# A nanobody at the strand and loop of a cofactor biosynthesis protein

The target is a dinitrogenase iron-molybdenum cofactor biosynthesis protein from Thermoprotei, or possibly one domain of it. The site centres on a β-strand and a neighbouring loop, and the binder is a 124-residue nanobody.

Target sequence: MIIALPVEEDKGLDSHIYEHFGRAPIYVLVHVKDNEIVKVESIENPYIYEHPRGIIPKLLADRKVDVVICRGIGFRARDVLSEYGIKVVTGAEGRVGDLVKAYINGSLKSVDYTPSERWRR

Starting nanobody: QVQLQESGGGLVQAGGSLRLSCAASGRSVSTYNMGWFRQAPGKEREFVAAISWKSGVTYDADSVKGRFAISRDNAKNTVYLQMNSLKPEDTAVYYCAASRDDAVSFIAEEYDYWGQGTQVTVSS

Computed backbone of the complex, before any changes:
Amino acid sequence: MIIALPVEEDKGLDSHIYEHFGRAPIYVLVHVKDNEIVKVESIENPYIYEHPRGIIPKLLADRKVDVVICRGIGFRARDVLSEYGIKVVTGAEGRVGDLVKAYINGSLKSVDYTPSERWRR
Amino acid sequence: QVQLQESGGGLVQAGGSLRLSCAASGRSVSTYNMGWFRQAPGKEREFVAAISWKSGVTYDADSVKGRFAISRDNAKNTVYLQMNSLKPEDTAVYYCAASRDDAVSFIAEEYDYWGQGTQVTVSS
């Protein structure tokens, strides 16, 4: 199983999840086998500022990603991920390593992400 | 092809410290993910620590987290394993390994190049 998480800075499992799935500069891909983390890699987002619709979901699908754990994600990106059979967990915050372990243990729940108060002003 | 040579093993008392070195020749360590593995008698080779060639990010096995640290010195073409607060259960042959993959693996069979190993023995 391969889990992808958007991050701003690559610190491996110590990375902190970034707030926007599609605008993240880096995606950490965590490989899990028999409920153990067995491999970690990162890929740069070449489309951080401008991208064709669906290109980021396709990039992850080509890497055989099974699950995306993110904080916020656009409706269209979520739909395209689902079309690839990629499960999406939203509203996540914290360290990549902690989130992956929580997902493996079944304790990580998907919740809707609400824009910050700054966006309303 | 890269050649790897470990050194710095030996006998140390529990609670002590030891630093292992892995000298590389033939190719630069900066082009490989580098890992340390260990094997106690009758056990499978187990992951200890690794460092990413691309980012320099380090990873540690839970059993050694907070006690062991991998580092590298590209100028000396050498990778280190600093081992602190040593315990008798750390007794093993320690191996340095290198992989050309972009992903950092915790799985021994995904490493292409290996040193001969150096014995670490921790006495109580």
């Amino acid at each position: 199983m391969i889990i992808a998480l958007p991050v701003e800075e690559d610190k491996g499992l110590d990375s902190h999840i970034y707030e926007h799935f599609g605008r993240a500069p880096i995606y950490v891909l965590v490989h899990v086998k028999d409920n153990e983390i067995v491999k970690v890699e990162s890929i740069e987002n070449p489309y951080i500022y401008e991208h064709p619709r669906g290109i980021i979901p396709k990039l992850l699908a080509d890497r055989k990603v099974d699950v995306v754990i993110c904080r916020g994600i656009g409706f269209r990106a979520r739909d395209v991920l689902s079309e690839y059979g990629i499960k999406v967990v939203t509203g996540a915050e914290g360290r990549v390593g902690d989130l992956v372990k929580a997902y493996i243990n079944g304790s990580l729940k998907s919740v809707d992400y609400t824009p910050s108060e700054r966006w309303r002003r | 092809q890269v050649q790897l040579q470990e050194s710095g093993g030996g006998l140390v008392q529990a609670g002590g410290s030891l630093r292992l070195s892995c000298a590389a020749s033939g190719r630069s360590v900066s082009t490989y993910n580098m890992g340390w593995f260990r094997q106690a008698p009758g056990k499978e080779r187990e992951f200890v620590a690794a460092i990413s060639w691309k980012s320099g990010v380090t990873y540690d096995a839970d059993s050694v987290k907070g006690r062991f640290a991998i580092s590298r010195d590209n100028a000396k073409n050498t990778v280190y394993l600093q081992m602190n607060s040593l315990k008798p259960e750390d007794t093993a042959v320690y191996y340095c390994a290198a992989s050309r993959d972009d992903a950092v693996s915790f799985i021994a069979e995904e490493y292409d190049y290996w040193g001969q190993g150096t014995q670490v023995t921790v006495s109580s």

All structures and outcomes here come from computation, and none has been checked by experiment. Residues are numbered sequentially along each chain, not by an antibody scheme.

Initially, the nanobody's CDR3 lies along the target strand from Ile37 to Glu41. In CDR2, Val57 meets target Lys11, while Tyr59 rests against target Gly12, Leu13 and Val40. Each trial mutates the baseline, meaning the best design so far, and is compared with it.

## CDR2 at the loop and CDR3 at the strand

Trial 1 makes V57S, replacing the valine that lies against target Lys11. Computed binding goes down. Serine still touches Lys11 and adds a hydrogen bond to the backbone of target Gly12. A polar group must shed water to make such a bond, so the gain may not repay the loss of valine's nonpolar surface.

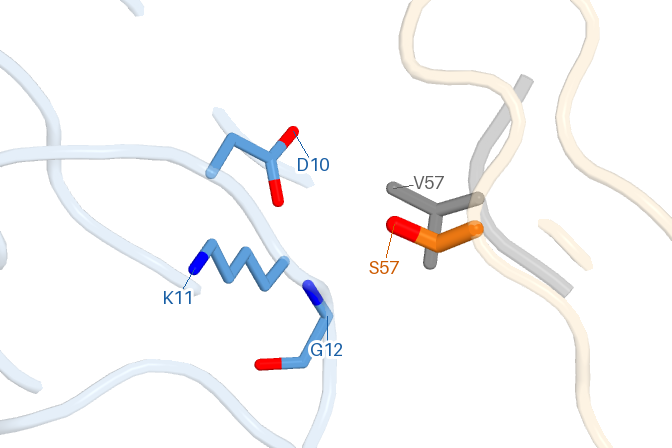
V57S beside target Asp10, Lys11 and Gly12, with the old side chain gray, the new one orange and target residues blue. Here and below, any dashes link polar atoms that lie close in one sampled model; only those that persist from model to model count as bonds in the text.

Trial 2, V57I/F106V, changes the same valine along with binder Phe106, which contacts target Ile37 and Val38 and shares a backbone hydrogen bond with Val38. Computed binding falls sharply, and the nanobody can no longer be placed reliably. Losing the ring's broad hydrophobic surface is a plausible cause, but this pair cannot separate the two mutations.

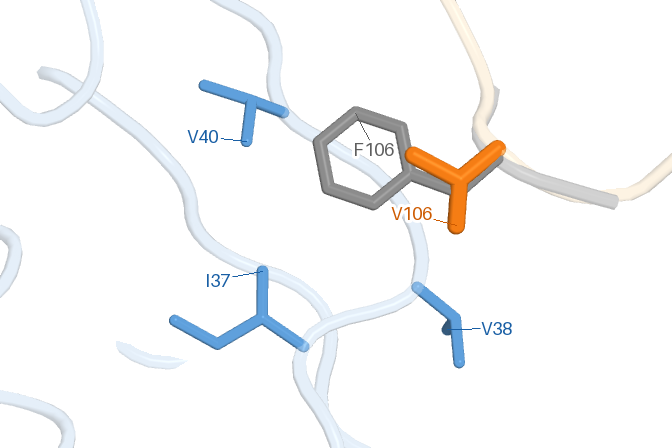
F106V overlaid on the baseline pose, with target Ile37, Val38 and Val40.

In trial 3, F106N alone replaces the ring beside target Ile37 and Val38. The result is a large drop in computed binding, with no dependable pose. A small polar amide is probably a poor partner for these hydrophobic residues.

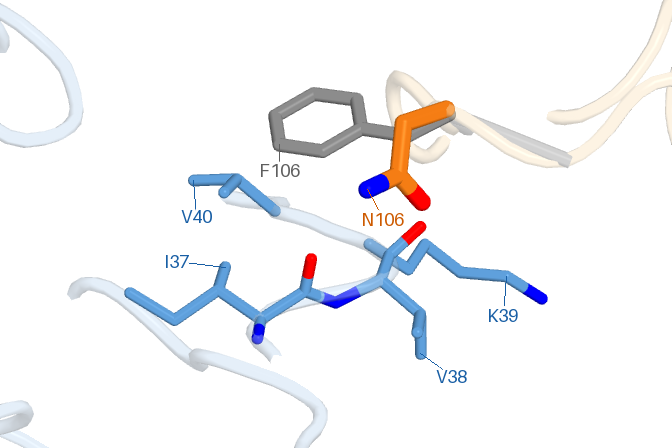
F106N superimposed on the baseline pose, near target Ile37, Val38, Lys39 and Val40.

Trial 4, V57S/V104F, alters the contact with target Lys11 and also binder Val104, whose backbone hydrogen-bonds to that of target Val40. Computed binding goes far down, and the pose is uncertain. V57S alone costs less, which suggests that phenylalanine adds to the loss, perhaps by crowding the paired backbones.

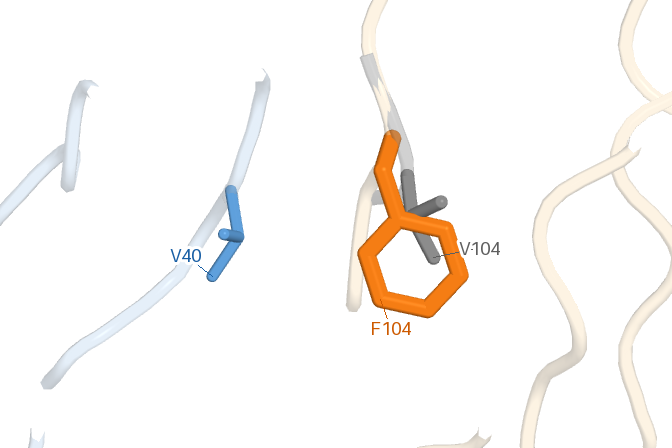
V104F laid onto the baseline pose beside target Val40.

Trial 5 makes V57I by itself, adding one carbon to the side chain at target Lys11. Computed binding goes down. Isoleucine touches both target Asp10 and Lys11, and binder Glu110 gains close contact with target Lys39, so the contacts do not explain the decline. It is milder than in trial 2, pointing to F106V as the source of the extra loss there.

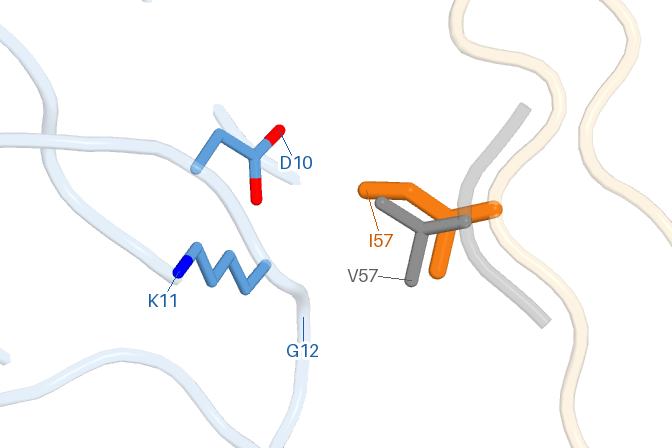
V57I next to target Asp10, Lys11 and Gly12.

## CDR3 and the margins of the site

Trial 6, D101S, replaces a CDR3 aspartate that has no lasting contact with the target. Computed binding goes up, and D101S joins the baseline. Serine makes no lasting contact either, although binder Glu110 now rests against target Lys39. The effect is presumably indirect, through the shape of CDR3 or the removal of a negative charge.

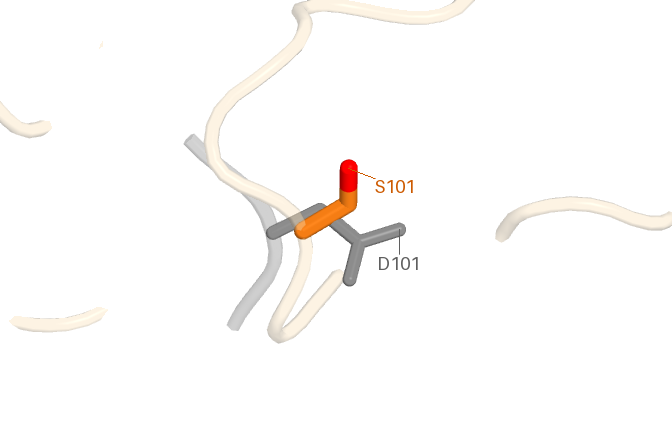
D101S, with no target residue near enough to draw.

Trial 7 is V57A/E110D. In the new baseline, binder Val57 touches target Asp10 and Lys11, and binder Glu110 lies against target Lys39. Computed binding is essentially unchanged, so neither mutation is kept. Alanine retains only Lys11, aspartate forms a salt bridge with Lys39, and binder Ser55 picks up contact with Asp10. The mutations may each be neutral, or they may offset one another.

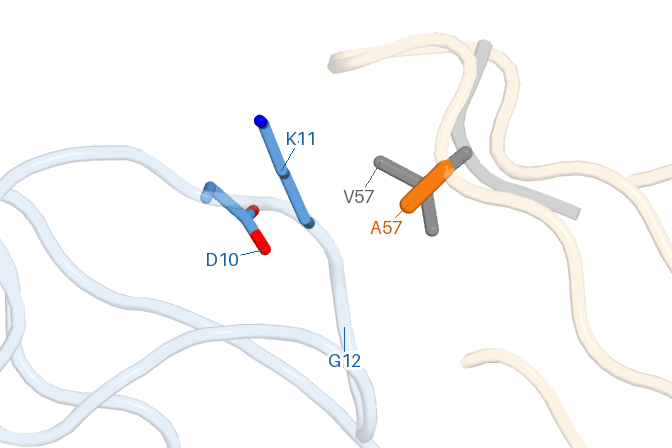
V57A facing target Asp10, Lys11 and Gly12.

Trial 8, V104W/S105W, changes the valine backbone-bonded to target Val40 and the serine touching target Lys39. Computed binding drops steeply, leaving no trustworthy pose. Two adjacent indole rings may be too bulky to let CDR3 approach the strand.

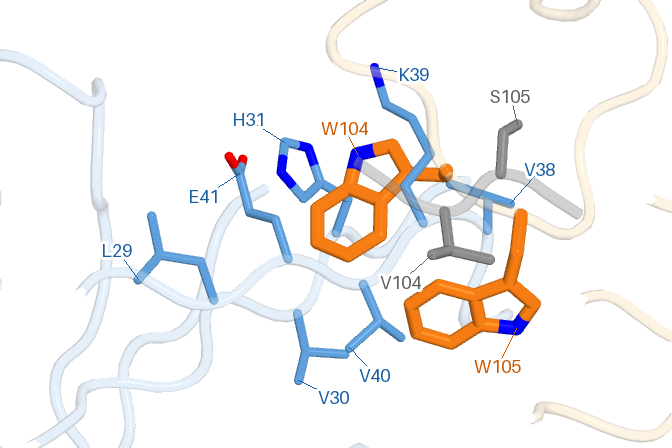
V104W/S105W overlaid on the baseline pose, with target Leu29 to His31 and Val38 to Glu41.

In trial 9, S55N/E110Q replaces a serine that only grazes target Asp10 and the glutamate beside target Lys39. Computed binding goes down a long way, and the new contacts cannot be assigned with confidence. Glutamine removes the charge that complements lysine, a reasonable explanation, although S55N could also contribute.

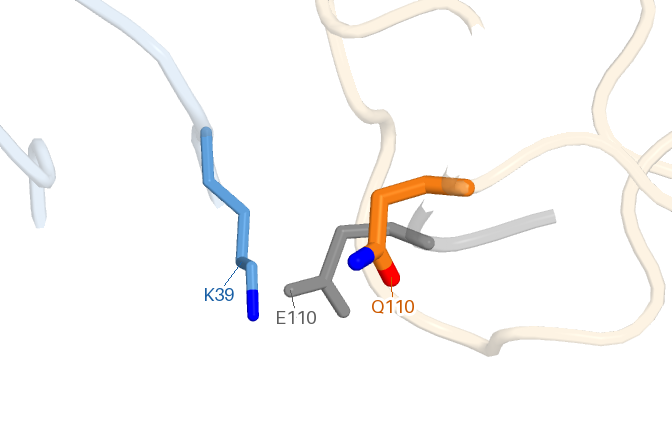
E110Q beside target Lys39.

Trial 10, V104I/S105Y, returns to the binder residues at target Val40 and Lys39. A large fall in computed binding follows, with the nanobody's placement unresolved. Both side chains grow, as in trial 8, so crowding is again possible, but neither mutation is tested alone.

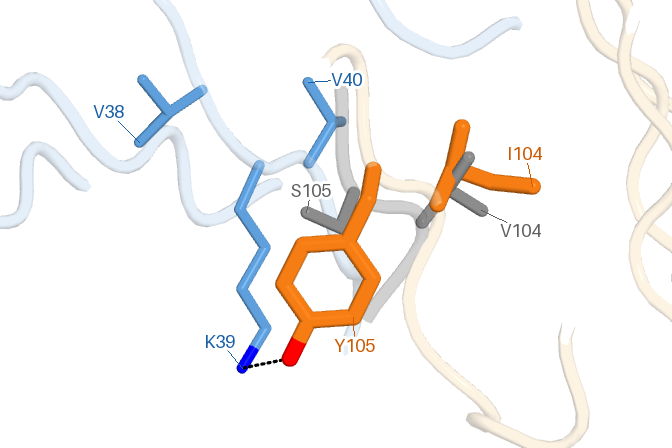
V104I/S105Y along target Val38, Lys39 and Val40.

## CDR1 and CDR2

Trial 11 makes T31L in CDR1, where threonine has no consistent target partner. Computed binding goes sharply down. Leucine finds no partner either, but binder Lys65 now sits near target Arg95. These positive charges may repel, though the contacts do not show how the mutation brings them together.

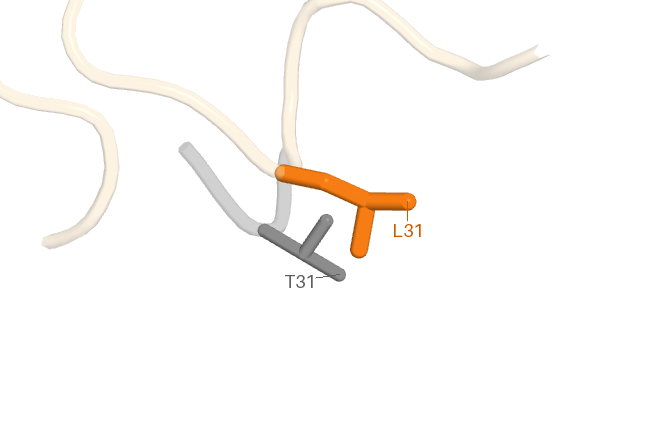
T31L, with no target residue within drawing range.

Trial 12 tests V57A alone, shortening the side chain against target Asp10 and Lys11. Computed binding holds about level, and the baseline keeps valine. Alanine touches only Lys11, and binder Glu110 loses its close contact with target Lys39. Since serine and isoleucine both lower computed binding in the starting design, position 57 appears to prefer a small nonpolar residue. Comparison with trial 7 also suggests that E110D adds little alongside alanine.

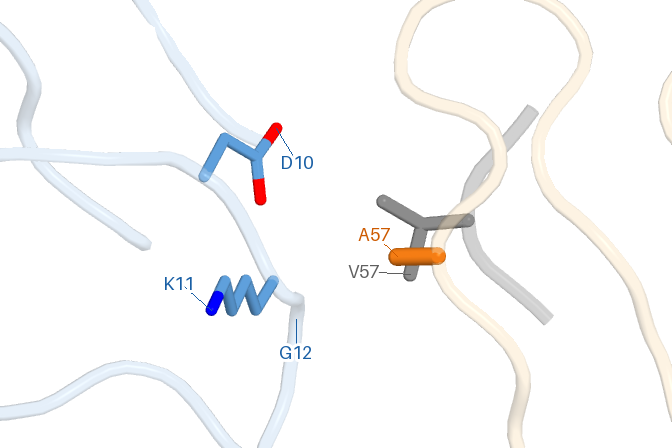
V57A near target Asp10, Lys11 and Gly12.

## Along the strand from Ile37 to Glu41

Trial 13, V104I/F106L, changes both binder residues that hydrogen-bond to the strand's backbone, at target Val40 and Val38; the phenylalanine also touches target Ile37. Computed binding falls heavily, and no reliable pose emerges. Both replacements are hydrophobic, so shape probably matters as well at one or both positions.

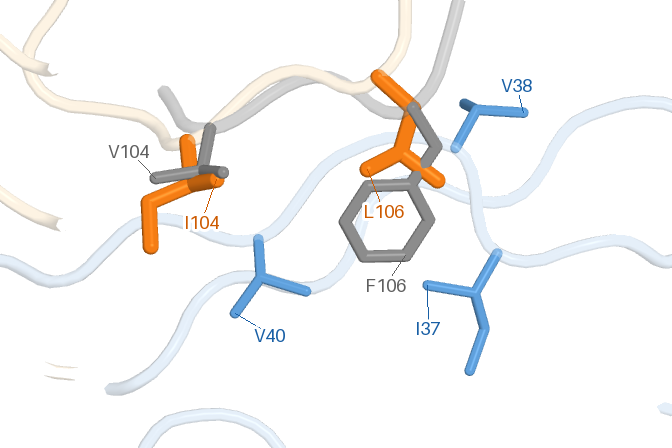
V104I/F106L with target Ile37, Val38 and Val40.

Trial 14, D102N/E110D, replaces an aspartate with no persistent target contact and the glutamate against target Lys39. Computed binding goes up, and both mutations enter the baseline. Binder Asn102 brushes target Glu41, while binder Asp110 forms a salt bridge with Lys39. Removing a negative charge near Glu41 may ease repulsion. That would fit the apparently small effect of E110D earlier, but without single mutants the gain belongs to the pair.

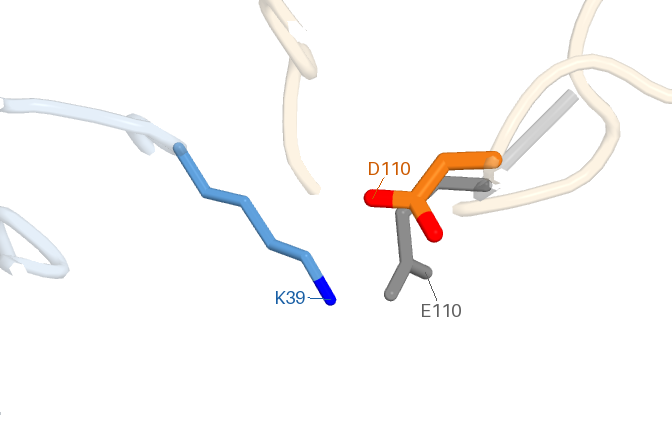
E110D next to target Lys39.

Trial 15, V57K/A103L, changes the valine at target Asp10 and Lys11 and the alanine against target Lys39 and Glu41. Computed binding goes far down, with no clear pose. Lysine could be repelled by Lys11 despite the nearby Asp10, and leucine could crowd the strand; either or both may be responsible.

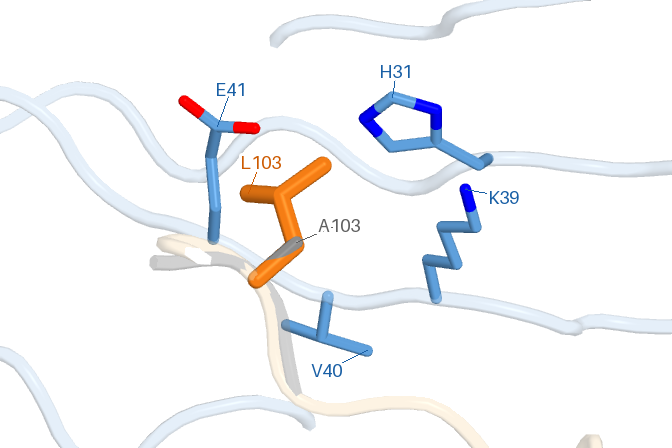
A103L placed on the baseline pose, with target His31, Lys39, Val40 and Glu41.

## The whole interface

The best design comes from trial 14 and carries D101S/D102N/E110D. Its computed binding is far above that of the starting nanobody.

Final sequence: QVQLQESGGGLVQAGGSLRLSCAASGRSVSTYNMGWFRQAPGKEREFVAAISWKSGVTYDADSVKGRFAISRDNAKNTVYLQMNSLKPEDTAVYYCAASRSNAVSFIAEDYDYWGQGTQVTVSS

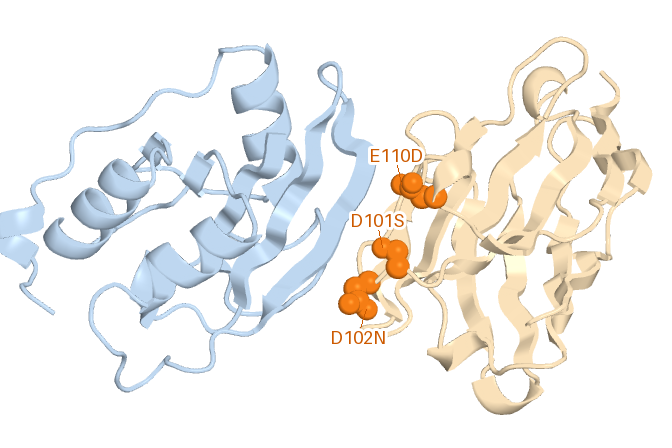
The final complex, with the target pale blue, the nanobody pale orange and the side chains of D101S/D102N/E110D as orange spheres.

The predictions favor a CDR3 that pairs with the target strand, through backbone hydrogen bonds from binder Val104 to target Val40 and from binder Phe106 to target Val38. They favor keeping the aromatic ring at 106, which in the final model touches target Leu13, Ile37 and Val38, and compact side chains at binder positions 103 to 105. Every variant that enlarges those three lowers computed binding greatly, although each contains two mutations.

Around this core, the predictions favor valine or alanine at binder position 57, an acid at 110 facing target Lys39, and neutral polar residues at 101 and 102. Binder Tyr59 spans the loop and strand, binder Ile107 touches target Val38, and framework Asp62 forms a salt bridge with target Lys101, but no trial tests these three. The changes to avoid, by the same predictions, are replacing Phe106, adding bulk along the paired backbone, putting a polar or longer residue at 57, placing leucine at 31 and, less certainly, neutralizing position 110.